# Mutating an antibody Fv against fluoroacetyl-CoA thioesterase

Target, fluoroacetyl-CoA thioesterase from Bacteroidota: MKKQLTTGIRGELSIIVTEKDTAARYGSGLIEVFATPAMIGLMEATAQQSVMSHLPPGSITLGTEVNIKHLKATPIGKKVICYSELKVVDGRRLEFSVQAFDEEGEIGCGTHTRFIVDKEKFINKLNTGK

Starting Fv, with heavy chain (HC) and light chain (LC) each numbered sequentially: VH: QVQLQESGPGLVKPSETLSLTCTVSGFSITKDRWHWVRQAPGKGLEWLGVIDEKGNAKYNTPFTSRLTISVDTSKNQFSLKLSSVTAADTAVYYCARTEVLTLSHWGQGTLVTVSS VL: EIVLTQSPDFQSVTPKEKVTITCRASQSIRSYLHWYQQKPDQSPKLLIKHAAYPASGIPSRFSGSGSGTDFTLTINSLEAEDAATYYCQQSKSYPWTFGQGTKLEIK

Computed backbone of the complex, before any changes:
Amino acid sequence: MKKQLTTGIRGELSIIVTEKDTAARYGSGLIEVFATPAMIGLMEATAQQSVMSHLPPGSITLGTEVNIKHLKATPIGKKVICYSELKVVDGRRLEFSVQAFDEEGEIGCGTHTRFIVDKEKFINKLNTGK
Amino acid sequence: QVQLQESGPGLVKPSETLSLTCTVSGFSITKDRWHWVRQAPGKGLEWLGVIDEKGNAKYNTPFTSRLTISVDTSKNQFSLKLSSVTAADTAVYYCARTEVLTLSHWGQGTLVTVSS
Amino acid sequence: EIVLTQSPDFQSVTPKEKVTITCRASQSIRSYLHWYQQKPDQSPKLLIKHAAYPASGIPSRFSGSGSGTDFTLTINSLEAEDAATYYCQQSKSYPWTFGQGTKLEIK
Repeated sequence: MKKQLTTGIRGELSIIVTEKDTAARYGSGLIEVFATPAMIGLMEATAQQSVMSHLPPGSITLGTEVNIKHLKATPIGKKVICYSELKVVDGRRLEFSVQAFDEEGEIGCGTHTRFIVDKEKFINKLNTGK
Repeated sequence: QVQLQESGPGLVKPSETLSLTCTVSGFSITKDRWHWVRQAPGKGLEWLGVIDEKGNAKYNTPFTSRLTISVDTSKNQFSLKLSSVTAADTAVYYCARTEVLTLSHWGQGTLVTVSS
Repeated sequence: EIVLTQSPDFQSVTPKEKVTITCRASQSIRSYLHWYQQKPDQSPKLLIKHAAYPASGIPSRFSGSGSGTDFTLTINSLEAEDAATYYCQQSKSYPWTFGQGTKLEIK
């Protein structure tokens, strides 16, 4: 029996920042701190994973919008925890609040929008050259 | 899984030094910050101080002259020494781990009684 | 130092009731406010992180809200096992501080 997809569903993920997660490695900046795009990736992963068990069989979500602030630099070796909360369920459209913290405090926050799609149907459309 | 265990004498005479050790298992003490918190009988929680893996400590203001917190990374332990104790220092002493600004894991606590 | 004032100091409650406990900070602590539950003769247990996020394994009847100076812990349908003392704690700045506690007893 699958769980219902309702507002208030929360997600939580954490990482330790490594060289692969830095602005220098991403090319989005010049220094070895946790990159904004890496934080966005963590935020998307947190939101996406939080609802996976609530989706119809064969369905996934795809990210369509991120609107976030990156508030503070985080060095290599520090832990980052990301939280999400499902705020809106509007048909296939899902909106999340997202928030990330390091050991010194909040490092980012904002919103993220995802859409529910049937995985096989979506892949078939891509393969037909639309 | 992370576990913390306090150890030390349960009875300390006035004017002497209260000395406790927290043994950490299931996690390396070098990765987080470590706290002491106490609770006098029938009273609330009182934060005493924190130490990081490098030995940098911060103490609650009333304790700055009497409290020392130290870390022994080779034994995966951290310790508390409170000098010149009085009956007001009778309390349950807890060690605790910080996980991203929260006290996520606590020891069982140990009662220390200051009495003649 | 940042003072946290909880209300009420104690409350006698009936199972299934909704319980609200407040915590007020003497200055803004944004979302650096956490809630702990302490049952008799036990160590404190982390309940709510960063104002709103339940710790692992916490029943869904527990929720937190607020930011800045005013925070609320809510138990939406009290269970007998929820009889405990509840503490708020701020981690905005050292020294870290706790509220004075709110004791819940079962009628």

Every structure and binding outcome described here was predicted by computation, and none was measured.

## 1. HC p.Glu99Asp

With HC p.Glu99Asp in place, predicted binding rose over that of the starting design. In CDR-H3, Glu99 had formed a salt bridge with target Lys79, and aspartate, one methylene shorter, kept it. Meanwhile, HC Arg97 no longer sat close to that lysine. The gain may have come from keeping the attraction while easing repulsion between two positive charges. This variant became the baseline.

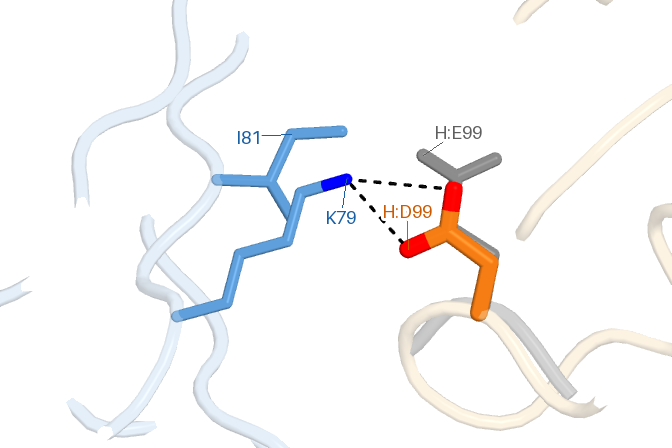
HC p.Glu99Asp beside target Lys79 and Ile81, with the old side chain in gray, the new one in orange and target residues in blue. These views use one predicted model apiece and draw its polar contacts as dashes; the discussion ignores those that don't recur across predictions.

## 2. LC p.His50Val

Upon LC p.His50Val, the complex was predicted to form far less readily. His50, in CDR-L2, had rested against target Tyr83 and Phe101. The variant gave no reliable binding pose, so there were no new contacts to show why replacing the ring with a small branched side chain cost so much here. The baseline was kept.

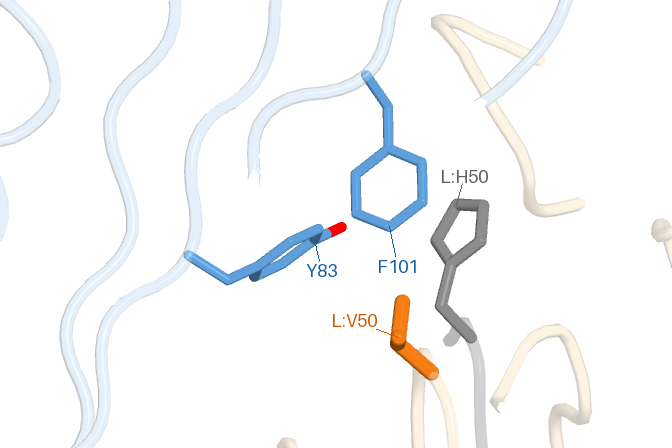
LC p.His50Val with target Tyr83 and Phe101.

## 3. LC p.Ala52Ser and LC p.Tyr53Arg

The predicted affinity of the variant carrying LC p.Ala52Ser and LC p.Tyr53Arg came out behind the baseline. In CDR-L2, Ser52 retained alanine's backbone hydrogen bond to target Arg10. Arg53 lay against target Arg10 and Tyr83, as tyrosine had, and added hydrogen bonds to the target backbone at Gly11 and Ser84. However, it also brought a positive charge next to target Arg10.

Elsewhere, HC Arg33 and Arg97 came near target Lys78 and Lys79, respectively, and LC Arg30 lost its salt bridge to target Glu106. Poorer charge pairing plausibly outweighed the new hydrogen bonds, although the effects of the two mutations could not be separated. Neither was retained.

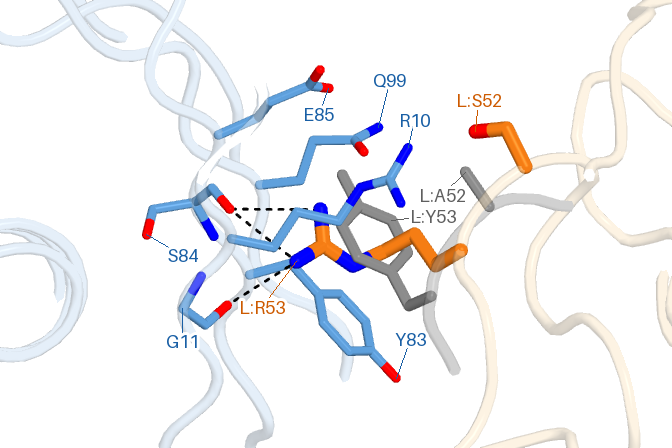
LC p.Tyr53Arg and LC p.Ala52Ser with target Arg10, Gly11, Tyr83, Ser84, Glu85 and Gln99.

## 4. HC p.Asp99Arg and LC p.Arg30Tyr

Modelling HC p.Asp99Arg with LC p.Arg30Tyr suggested much poorer binding. In the baseline, HC Asp99 had paired with target Lys79, and LC Arg30, in CDR-L1, with target Glu106. The variant could not be placed with confidence. One mutation reversed a charge facing a lysine and the other removed a charge facing a glutamate, so either could have contributed. Both were discarded.

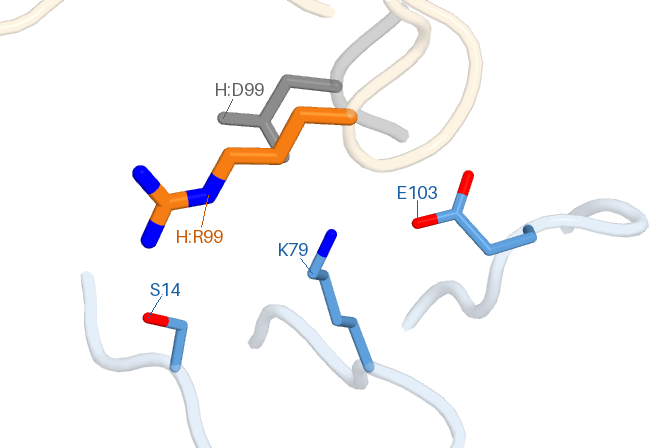
HC p.Asp99Arg with target Ser14, Lys79 and Glu103.

## 5. HC p.Arg33Lys and LC p.His50Val

With HC p.Arg33Lys and LC p.His50Val in place, computed binding rose. Lys33, in CDR-H1, preserved arginine's salt bridge to target Glu104, while LC Val50 took over histidine's packing against target Tyr83 and Phe101. HC Val100 also gained contact with target Asp102.

This design differed from variant 2 only by the lysine, so the same valine fared very differently depending on a residue in the other chain. The largely unchanged contacts did not explain that dependence, and the lysine was never tried alone. The pair entered the baseline together.

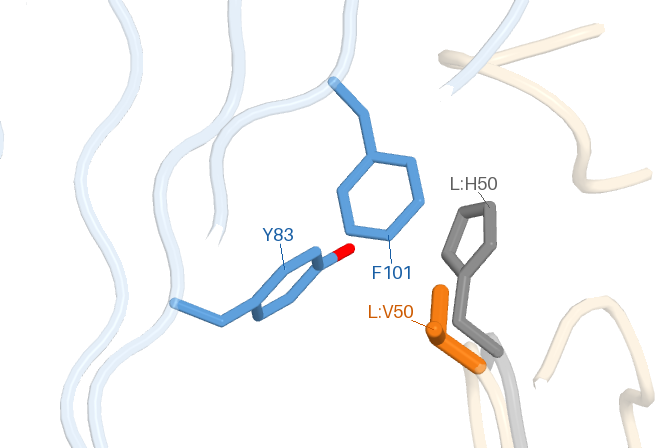
LC p.His50Val beside target Tyr83 and Phe101.

## 6. HC p.Glu53Trp

Upon HC p.Glu53Trp, the modelled complex formed much less readily. Glu53, in CDR-H2, had made a salt bridge with target Lys78, and no dependable pose emerged for its replacement. Tryptophan is bulky and neutral, so the likely costs were the missing charge pair, crowding, or both. Glutamate stayed in the baseline.

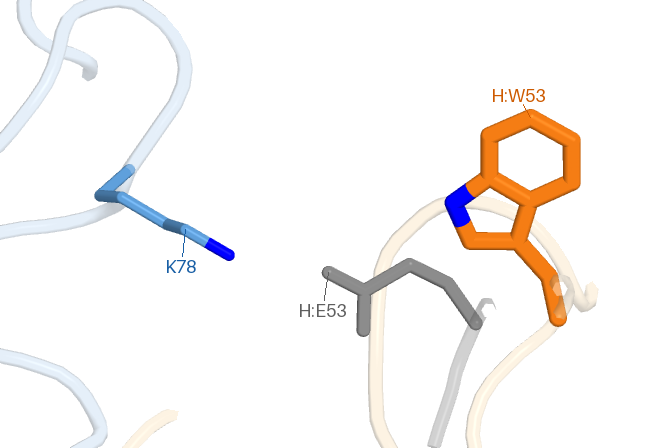
HC p.Glu53Trp with target Lys78.

## 7. LC p.Arg30His and LC p.Tyr53Ala

Set against the baseline, the expected affinity of the LC p.Arg30His and LC p.Tyr53Ala variant came out far behind. LC Arg30 had bridged to target Glu106, and LC Tyr53 had covered target Arg10 and Tyr83. The new arrangement was too uncertain to interpret. A shorter, mostly neutral histidine would probably weaken the charge pair, and alanine would give up the ring's packing surface, but their shares of the loss remained unknown. Neither was carried forward.

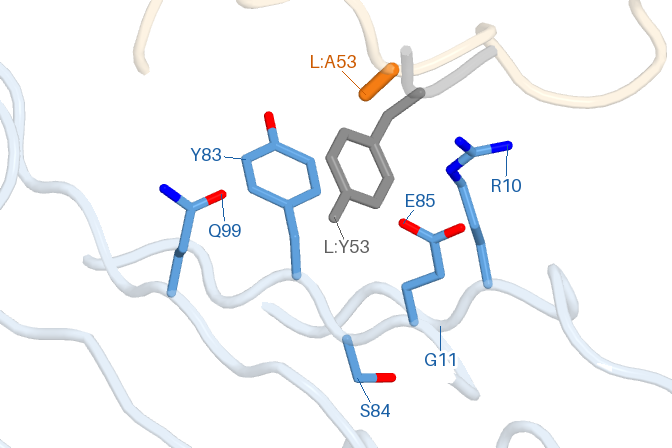
LC p.Tyr53Ala with target Arg10, Gly11, Tyr83, Ser84, Glu85 and Gln99.

## 8. HC p.Val100Phe and LC p.Tyr32Asn

Evaluating HC p.Val100Phe with LC p.Tyr32Asn pointed to much poorer predicted binding. In CDR-H3, Phe100 kept valine's contacts with target Lys79, Ile81, Phe101 and Asp102 and extended to Glu103. HC Leu101 also reached target Glu103, while HC Asp32 no longer lay near that like charge.

In CDR-L1, however, Tyr32 had packed against target Phe101 and Gly105 and hydrogen-bonded to the backbone of Glu106, whereas Asn32 only grazed target Glu104, Gly105 and Glu106. Losing the tyrosine may have outweighed the added HC contacts, though phenylalanine could also have fitted poorly. The baseline stood.

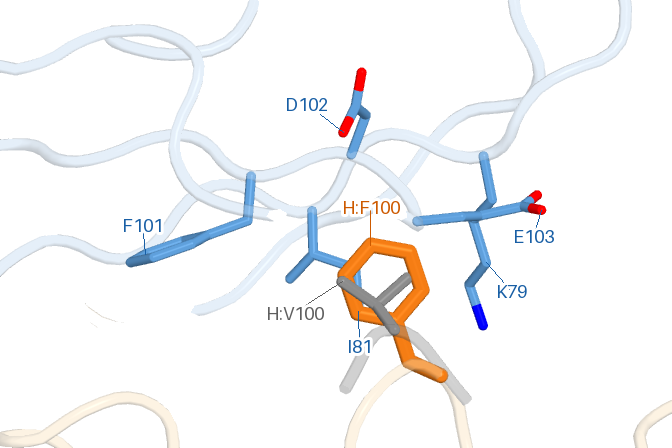
HC p.Val100Phe with target Lys79, Ile81, Phe101, Asp102 and Glu103.

## 9. HC p.Asp32Leu and HC p.Leu101Trp

With HC p.Asp32Leu and HC p.Leu101Trp in place, predicted binding fell sharply. Asp32, in CDR-H1, had sat near the similarly charged target Glu103, and Leu101, in CDR-H3, had touched target Gly105. The prediction did not settle on a trustworthy complex. Any relief of repulsion was apparently insufficient, perhaps because tryptophan was too large to lie so near the target backbone, or because the aspartate supported its own loop. Both mutations were dropped.

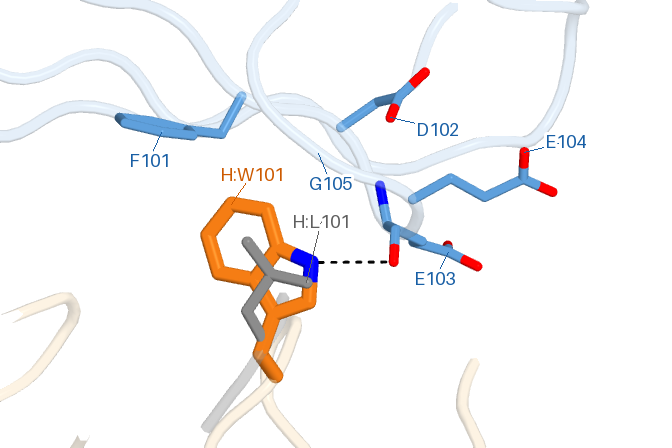
HC p.Leu101Trp with target Phe101, Asp102, Glu103, Glu104 and Gly105.

## 10. HC p.Val100Ile and HC p.Leu101Thr

Upon HC p.Val100Ile and HC p.Leu101Thr, the complex was expected to form far less readily. HC Val100 had nestled against target Lys79, Ile81, Phe101 and Asp102, with HC Leu101 against target Gly105. No convincing pose was found for the new pair. Isoleucine added one carbon, and threonine was shorter and more polar than leucine, suggesting that at least one of these CDR-H3 positions was sensitive to shape or polarity. The baseline was unchanged.

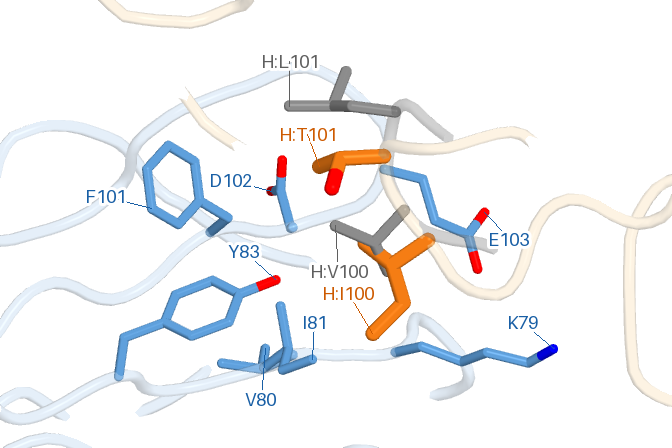
HC p.Val100Ile and HC p.Leu101Thr with target Lys79, Val80, Ile81, Tyr83, Phe101, Asp102 and Glu103.

## 11. LC p.Lys49Tyr

The computed affinity of the LC p.Lys49Tyr variant trailed the baseline by a wide margin. Although a framework residue, Lys49 had formed a salt bridge with target Glu12. The variant's placement remained unresolved, but a neutral ring could not reproduce that charge pair, which offered a likely reason for the loss. Lysine was retained.

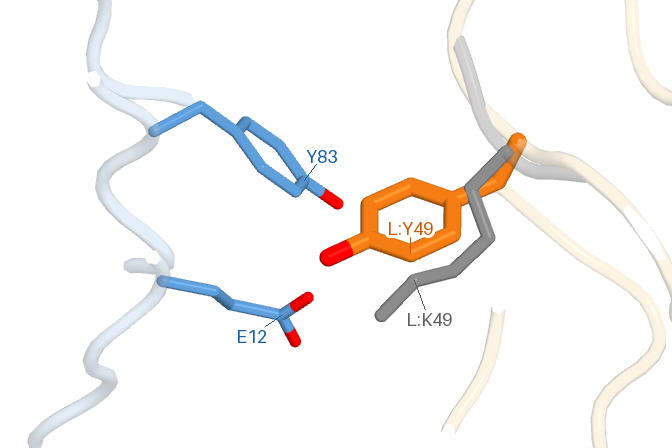
LC p.Lys49Tyr laid onto the earlier design's pose, with target Glu12 and Tyr83.

## 12. LC p.Ser31Leu and LC p.Tyr53Ile

Modelling LC p.Ser31Leu with LC p.Tyr53Ile suggested far weaker binding. Ser31, in CDR-L1, had only brushed target Gln99 and Phe101, while LC Tyr53 had leaned on target Arg10 and Tyr83. New contacts could not be assigned reliably. Leucine's side chain offered no hydrogen bond to the glutamine, and branched isoleucine may have been a poor substitute for a flat ring, but neither effect was isolated. Both mutations were set aside.

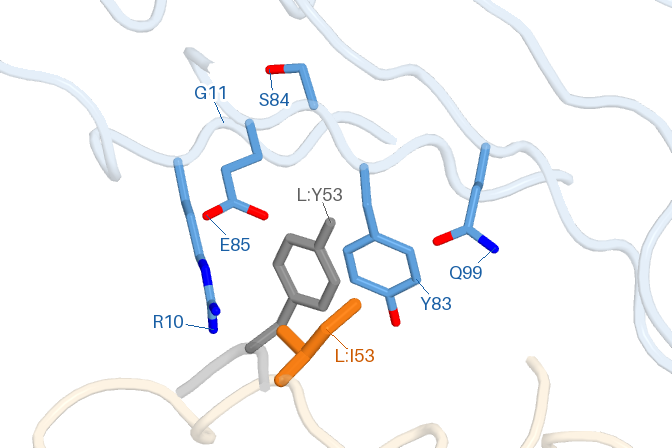
LC p.Tyr53Ile with target Arg10, Gly11, Tyr83, Ser84, Glu85 and Gln99.

## 13. HC p.Val100Asp

With HC p.Val100Asp in place, modelled binding fell steeply. Valine had contacted target Lys79, Ile81, Phe101 and Asp102, whereas the aspartate variant yielded no credible pose. A carboxylate here would probably have to shed water against the target's hydrophobic Ile81 and Phe101 while approaching its acidic Asp102. The nearby lysine apparently did not compensate, and valine was kept.

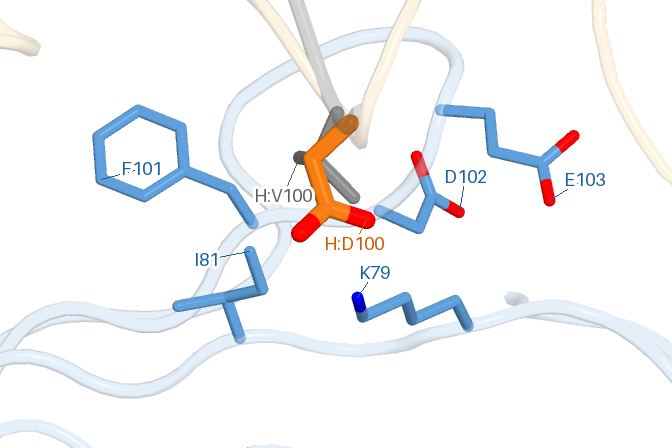
HC p.Val100Asp laid onto the earlier design's pose, with target Lys79, Ile81, Phe101, Asp102 and Glu103.

## 14. LC p.Ser31Asn

Upon LC p.Ser31Asn, the complex was predicted to form far more readily. Where serine had scarcely reached target Gln99 and Phe101, asparagine made a hydrogen bond to Gln99. Its longer amide side chain seemed to provide the reach and polarity that suited the glutamine.

LC Tyr53 also gained packing against target Ser84 and a hydrogen bond to its backbone. In exchange, LC Tyr32 lost contact with target Gly105, and LC Ala52 lost its backbone hydrogen bond to target Arg10. The benefit may therefore have included a resettling of the neighbouring loops. This variant became the baseline.

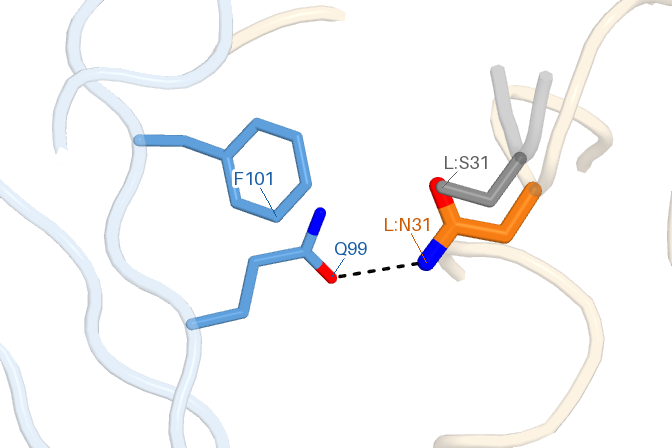
LC p.Ser31Asn with target Gln99 and Phe101.

## The resulting design

Variant 14 was the best overall, carrying HC p.Arg33Lys, HC p.Glu99Asp, LC p.Ser31Asn and LC p.His50Val. Its predicted binding was far better than that of the starting Fv, and its interface was modelled with confidence.

Final sequence: VH: QVQLQESGPGLVKPSETLSLTCTVSGFSITKDKWHWVRQAPGKGLEWLGVIDEKGNAKYNTPFTSRLTISVDTSKNQFSLKLSSVTAADTAVYYCARTDVLTLSHWGQGTLVTVSS VL: EIVLTQSPDFQSVTPKEKVTITCRASQSIRNYLHWYQQKPDQSPKLLIKVAAYPASGIPSRFSGSGSGTDFTLTINSLEAEDAATYYCQQSKSYPWTFGQGTKLEIK

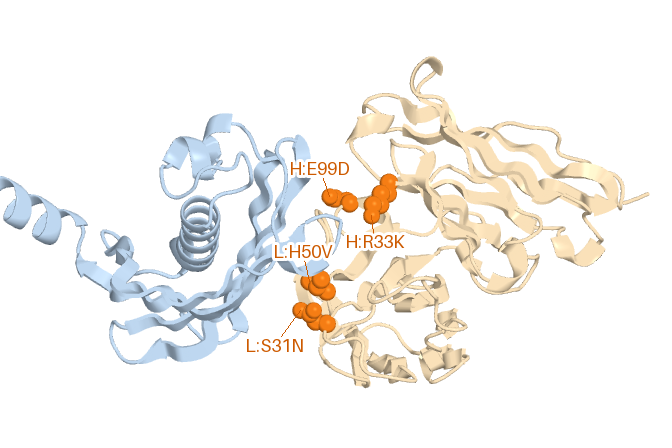
The whole final complex, with the target in pale blue, the binder in pale orange and side chains that differ from the start as orange spheres.

## What the target wanted from a binder

On this surface, made mostly of strands, the predictions favored hydrophobic and aromatic packing. HC Val100, HC Leu101, LC Tyr32 and LC Val50 all met target Phe101, with HC Val100 also covering target Ile81 and LC Val50 target Tyr83. LC Val50 was favored only alongside HC Lys33. Tyrosines at LC 32 and 53 combined packing with hydrogen bonds to the target backbone, although they were only ever replaced in double mutants.

The predictions also favored matched polar partners. Acidic HC Glu53 and Asp99 faced target Lys78 and Lys79, with the shorter acid preferred at HC 99. Basic HC Lys33, LC Arg30 and LC Lys49 faced target Glu104, Glu106 and Glu12, respectively. At LC 31, asparagine supplied an amide able to reach target Gln99.

The models argued against removing those salt bridges or putting a negative charge at HC 100. On the less direct evidence of paired mutations, they also disfavored placing a positive charge beside target Arg10, giving up either tyrosine, or resizing the hydrophobic pair at HC 100 and 101.